# Editing a minibinder against a Cu-Zn superoxide dismutase

The target was a Cu-Zn superoxide dismutase from Clostridia, possibly one domain of the full protein: MDNQSVTPADIFADLLRFRAPSAVAWVRGGASAPAISGLVKFYHTPYGGVLVEAEIFNLPNKNMPGATDFYAMHIHQNGDCSDNFANTGEHYNPTNAAHPNHAGDMVPLLGNEGYAWTAFYDKRFKIEDILGRSVVIHSHPDDFTTQPSGNSGGKIACGTIMKADYTDQV

The starting binder was a 68-residue minibinder: GLLKDLYRKFKEEAQKSDSKDEVADRTVEYLESKGYVLSEQEKENMKAYLRNLFEKVRKHGPSVLENR

A model of the two together, with the target as the first chain:
Amino acid sequence: MDNQSVTPADIFADLLRFRAPSAVAWVRGGASAPAISGLVKFYHTPYGGVLVEAEIFNLPNKNMPGATDFYAMHIHQNGDCSDNFANTGEHYNPTNAAHPNHAGDMVPLLGNEGYAWTAFYDKRFKIEDILGRSVVIHSHPDDFTTQPSGNSGGKIACGTIMKADYTDQV
Amino acid sequence: GLLKDLYRKFKEEAQKSDSKDEVADRTVEYLESKGYVLSEQEKENMKAYLRNLFEKVRKHGPSVLENR
């Protein structure tokens, strides 16, 4: 094709390598997995959707009953990560859809010796609409069928989604 | 913005110290001195992230920081 030097994947790679995200969530583990930390980044794209990058450290491996290498990750309605994440509410769901079609239903994490890195493109939410909400990591994989949450288990980490400019890019 | 300042300062402090806690603390203190308004929870979350990043740098070398 005449413009074969640039593809959507090339644009996504450029965003991740060279551009500042529009929003971030600094994720930290709760009582059951206090060593978890991470950063989730949200980028506008020229295609109308959002590029999401998640980098998470110290996911609990096989030390928890029922644990696998996969961990559910969702955007929850409320950005209050206090009280061991009791106040985050349900999955962000502005269209009143069933799981796994909530706007907040995201790609799961794969832990490799507790480290996860993933990026994906998502058109089901806008960054402006998720500011002040939370990213929540669960103890179990999302089965993508069970209502309301994919049988994802308990909440093990949380971060409030905030604008990445922190007031000023000057 | 904040992320660019964070990684630049982290790289400087990581070369000066072998302590993950010291590197994380000094990096976040720098961000506050630049005028970024950070809640206590955000600061704690950032420090936890930076300590883990430091451990990755120590284990795998400074190439972990490329493009950050």

The site lay across several of the target's strands and their neighboring loops. In the starting design, binder residues L3 and L6 from helix 1, and N45, M46 and Y49 from helix 3, gathered around the target's W26. Farther along helix 3, the binder met target residues S37, F57 and N58, while a binder loop rested against the target's Y166.

Nothing here was measured in a lab: the structures were predicted, and each edit's effect was judged by computation. Every design was made from the best one so far, called the working design, and compared with it.

## The binder's loop and the surroundings of target W26

V37K, in the loop before helix 3, was predicted to be neutral. The valine only grazed the target's Y166, and the lysine did the same. A side chain so lightly involved could probably take on a charge while staying in water. The working design kept V37.

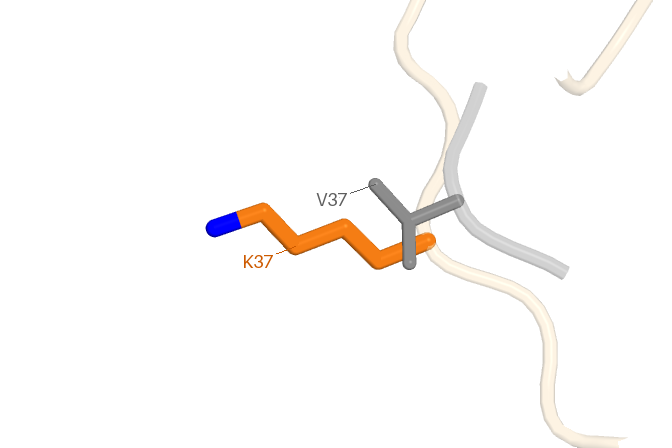
V37K in close-up, with the old side chain gray and the new one orange; target residues, blue in close-ups, are too distant to be drawn here. In every panel, a dashed line is a polar contact in that particular model; only those that persist from model to model count as bonds in the text.

With L3R, in helix 1, the modelled interface deteriorated sharply. The leucine had nestled against the target's P21 and W26, whose rings offer a largely nonpolar surface. The arginine design could not be placed reliably, leaving no new contacts to inspect, but a long, charged side chain was plausibly a poor match for that surface. L3 stayed.

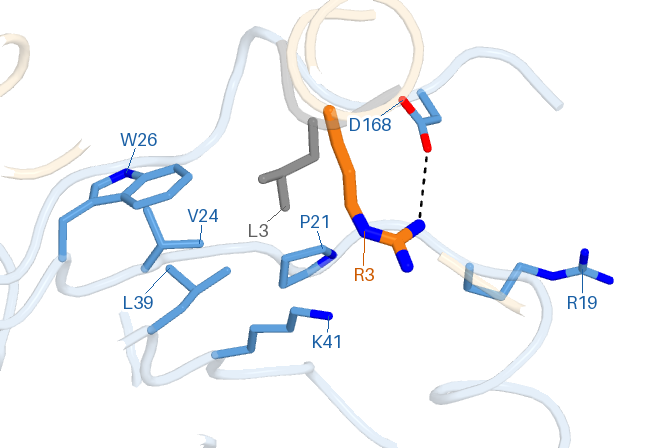
L3R, shown with target residues including P21, V24, W26 and K41.

E42F, early in helix 3, was computed to be unfavorable. The glutamate had formed a hydrogen bond with the target's Y166, whereas the phenylalanine lay against W26 and M162. Such nonpolar contacts look reasonable and do not explain the result by themselves, though a rigid ring may have been too bulky here. The edit was dropped.

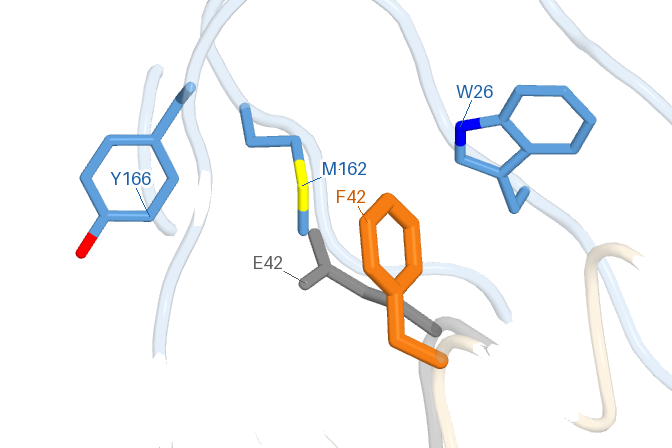
E42F beside the target's W26, M162 and Y166.

One turn along the helix, N45S was predicted to be strongly deleterious. The asparagine had hydrogen-bonded to the backbone of the target's W26 while resting against W26 and R28. Serine bonded to target T160 instead, and the binder shifted, losing the contacts from its Y49 to target F57 and from its E42 to target Y166. This suggests that asparagine's reach to the strand backbone helped hold the binder in register. N45 was retained.

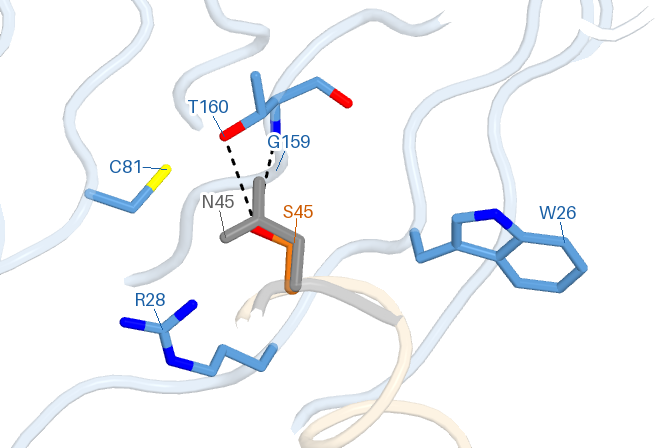
N45S, with the old binder laid onto the new pose, near the target's W26, R28 and T160.

A48S, in the middle of helix 3, was expected to leave affinity about the same. Alanine had only brushed the target's R28 and S37, and serine made fuller contact with R28. The binder's R51 also no longer sat close to that like-charged arginine, yet these changes brought no net gain. Either small side chain seemed acceptable, and A48 remained.

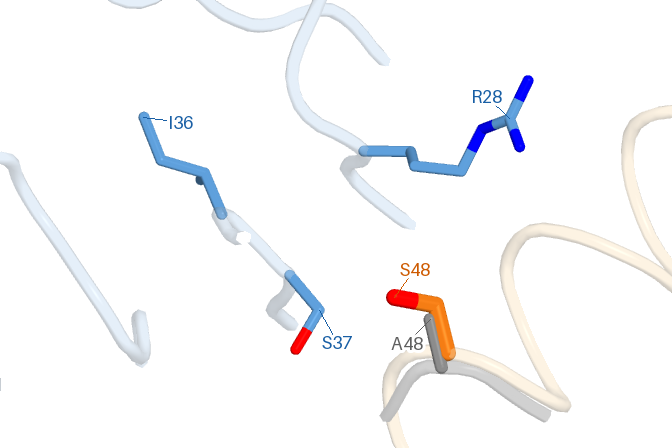
A48S with the target's R28, I36 and S37.

Back in helix 1, L3Y was expected to reduce affinity. Tyrosine kept the contact with the target's P21, reached A20 and hydrogen-bonded to K41, but it gave up leucine's contact with W26. Taken with the arginine result, this suggests that position 3 was best filled by a moderately sized nonpolar side chain able to meet both P21 and W26. The working design was unchanged.

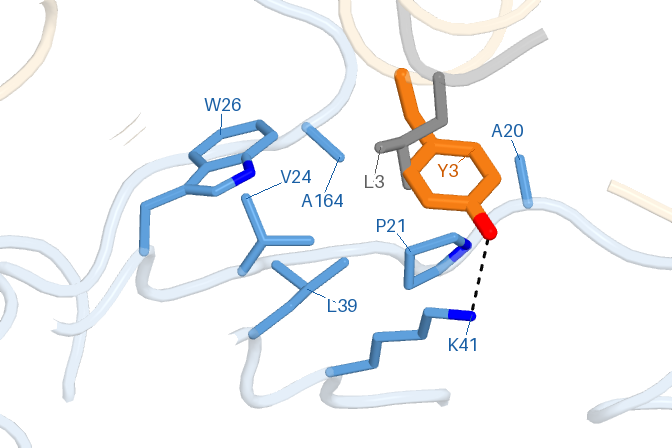
L3Y among target residues including A20, P21, W26 and K41.

N45R, in helix 3, was computed to be highly unfavorable and was discarded. No dependable binding arrangement emerged, so arginine's contacts are unknown. With serine shorter than asparagine and arginine much longer, a likely reading is that neither could reproduce the geometry of the hydrogen bond to the target's W26 backbone.

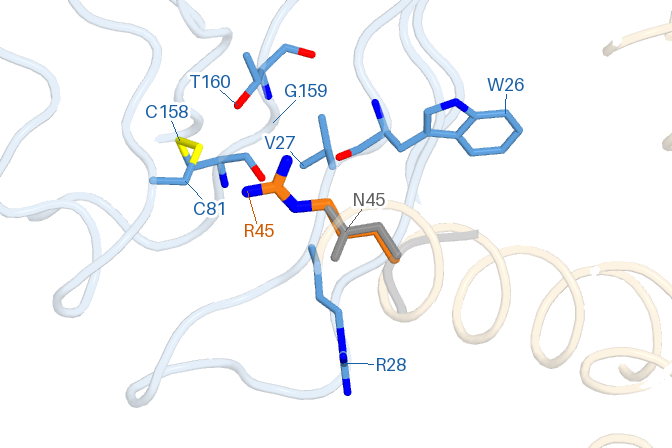
N45R laid onto the earlier design's pose, with target residues including W26, V27, R28 and T160.

The modelled interface also deteriorated with L2W, at the start of helix 1. Leucine had leaned on the target's Y166. Tryptophan instead spread across V24, W26, A164 and D165 and hydrogen-bonded to the A164 backbone, while the bond from binder E42 to target Y166 disappeared. The contacts give no clear cause, though the large ring may have disturbed the fit of its neighbors. L2 was kept.

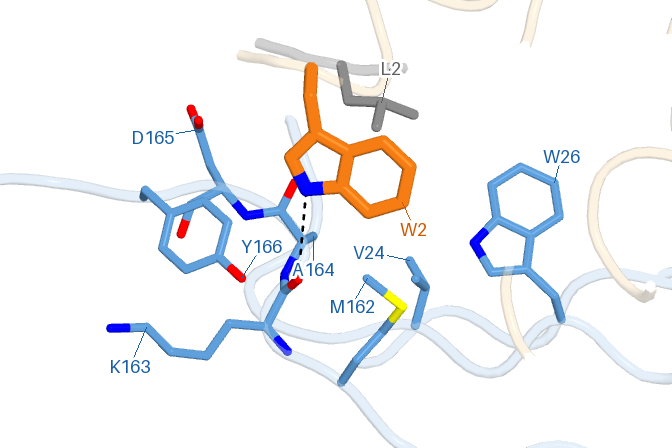
L2W with target residues including V24, W26, A164, D165 and Y166.

M46D, in helix 3, was expected to reduce affinity greatly. Methionine had laid its flexible, nonpolar side chain against the target's W26, and with aspartate the binder's placement became uncertain. Burying a carboxylate beside a tryptophan ring means stripping away its water with little in return, which may account for the loss. The methionine stayed.

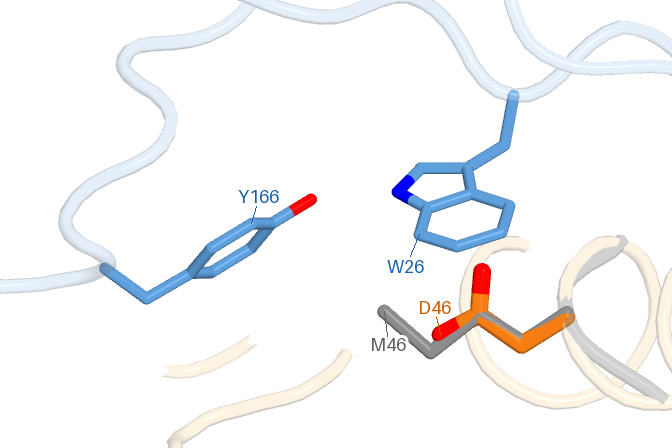
M46D laid onto the earlier design's pose, beside the target's W26 and Y166.

The loop edit L38M was predicted to be neutral and was not carried forward. Methionine touched the target's Y166 as leucine had, a conservative exchange between nonpolar side chains. The hydrogen bond from binder E42 to Y166 was lost without evident cost, suggesting that it contributed little.

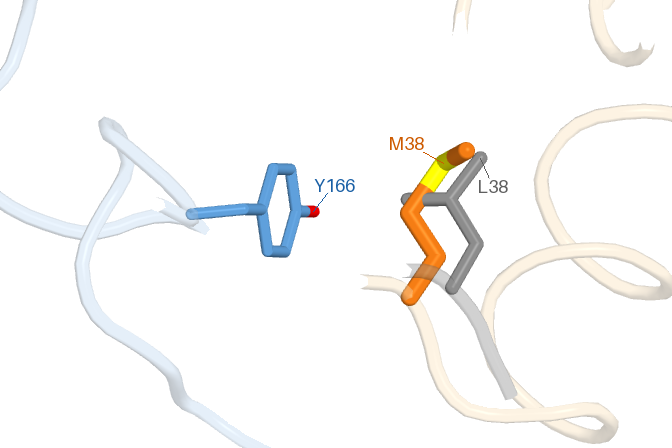
L38M next to the target's Y166.

## The patch around target F57 and the binder's tail

N52D, later in helix 3, was predicted to be beneficial. Like asparagine, aspartate hydrogen-bonded to the target's S37 and N58 and sat against F57. Elsewhere, binder Y49 gained a hydrogen bond to target E55, binder L3 and A48 picked up contacts with target K41 and R28 respectively, and binder E42 lost its bond to Y166.

Aspartate has nearly the same shape as asparagine, so its charged oxygens may have accepted stronger hydrogen bonds without upsetting the fit. The A48 contact was probably incidental, since it had also appeared in neutral and unfavorable designs. N52D became part of the working design.

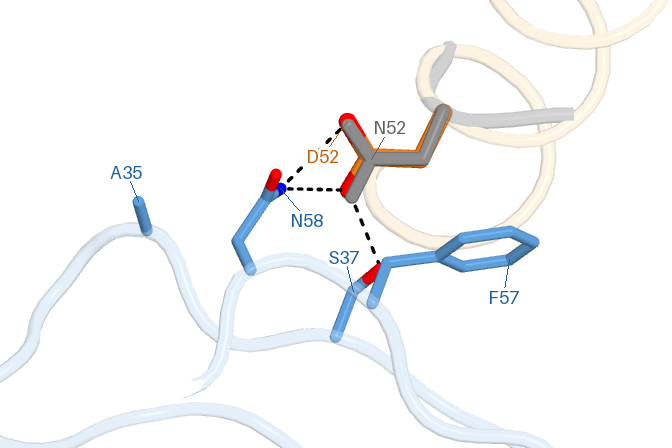
N52D with the target's A35, S37, F57 and N58.

N67H, in the C-terminal tail, left the modelled interface about as good as before. In the working design, asparagine touched the target's R17. Histidine kept that contact, added a hydrogen bond to R17 and reached F18, while the bond from binder Y49 to target E55 was lost. The changes may have cancelled out, or the tail may simply have mattered little. N67 remained.

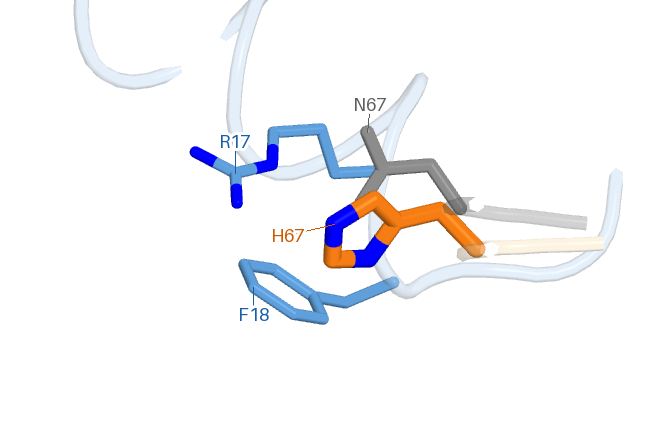
N67H alongside the target's R17 and F18.

L53I, in helix 3, was computed to be unfavorable. Leucine had only skimmed the target's F57, and isoleucine engaged it more fully, but binder Y49 lost its bond to E55 and binder N67 lost contact with R17. Isoleucine branches right next to the backbone, which may have nudged this part of the helix out of its preferred fit. The working design kept L53.

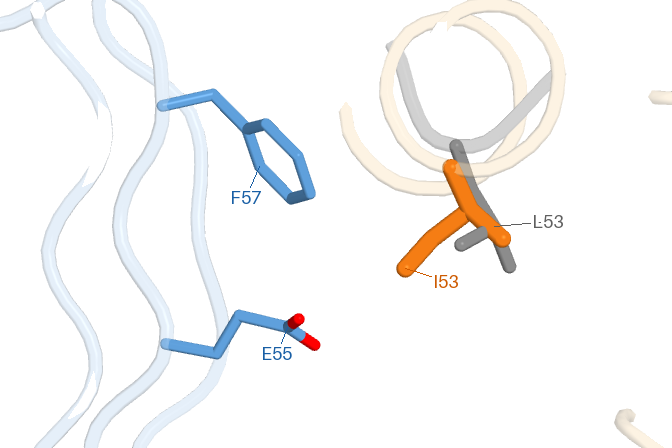
L53I near the target's E55 and F57.

## Helix 3, from target M162 to N58

With E42I, the modelled interface improved. The glutamate, no longer bonded to Y166 in the working design, lay against the target's M162, and isoleucine took over that contact. A nonpolar side chain is a more natural neighbor for methionine, and removing a negative charge near the target's acidic C-terminal stretch may also have helped. Binder L3 lost its contact with target K41.

Phenylalanine had removed the same charge but fared poorly, so compactness probably mattered too, although that edit was made before N52D. The working design now carried E42I+N52D.

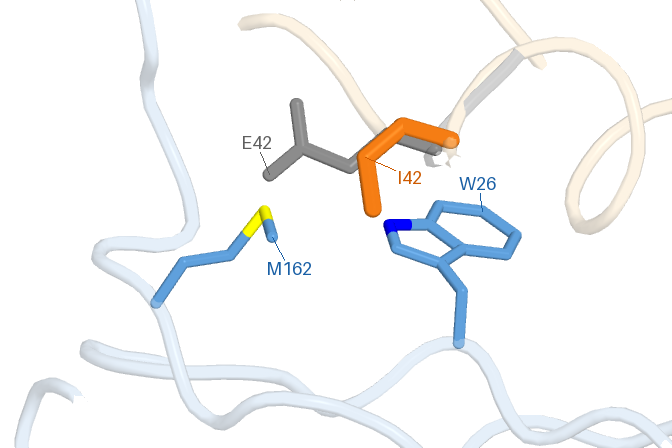
E42I with the target's W26 and M162.

At the same position, I42T was predicted to be neutral. Threonine traded the M162 contact for a hydrogen bond to the target's D168, which also bonded to binder S39 and lost touch with binder V37. The polar contacts apparently made up for the nonpolar one. Both side chains are compact, uncharged and branched near the backbone, which may have counted for more than hydrophobicity. I42 stayed.

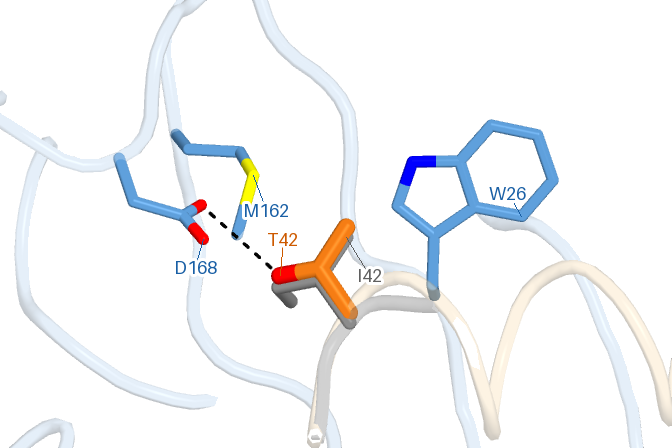
I42T with the target's W26, M162 and D168.

D52Q, farther along helix 3, was predicted to be strongly deleterious. Glutamine still met the target's F57 and hydrogen-bonded to N58, but the bond to S37 was gone, as was the one from binder Y49 to target E55. The latter had also vanished in the neutral N67H design, so the likelier causes were the missing S37 bond, the extra length or the lost charge, which this edit could not separate. D52 was retained.

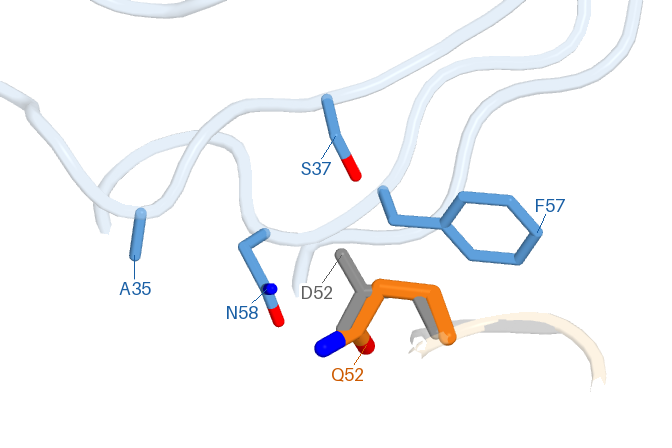
D52Q with the target's A35, S37, F57 and N58.

## The whole interface

The best design overall was E42I+N52D: GLLKDLYRKFKEEAQKSDSKDEVADRTVEYLESKGYVLSEQIKENMKAYLRDLFEKVRKHGPSVLENR

It was computed to be far more favorable than the starting design, and its interface was predicted with confidence.

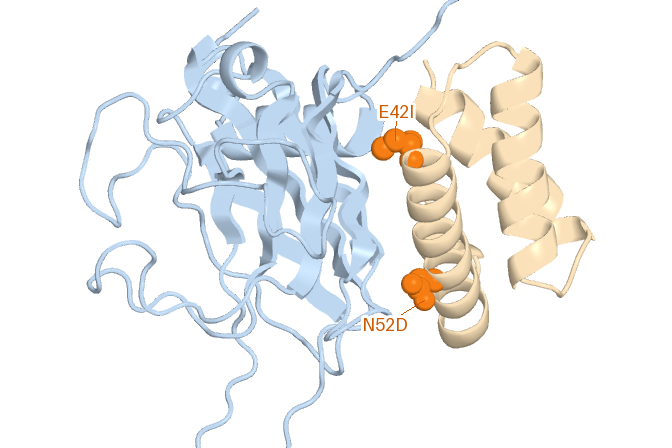
The final complex, with the target pale blue, the binder pale orange and the side chains changed by E42I+N52D as orange spheres.

The predictions favored a binder that surrounds the target's W26 with nonpolar side chains, here L3, L6 and M46, with Y49 bridging from W26 to L39 and F57. L6 and Y49 were never edited, so their importance rests on contacts alone. Beside this patch, the predictions favored short polar side chains of just the reach needed: asparagine at binder position 45 for the target's W26 backbone, and aspartate at 52 for its S37 and N58. Binder position 42 did best with a compact, uncharged residue, either isoleucine against target M162 or threonine bonded to D168.

Binder positions 37, 38, 48 and 67 each tolerated the substitution tried, without gain. The predictions argued against charge at 3 or 46, aromatic rings at 2, 3 or 42, isoleucine at 53, a shorter or longer side chain at 45, and a longer one at 52. Extra contacts alone were a poor guide, and the favored edits kept a position's existing partners while adjusting its chemistry to suit them.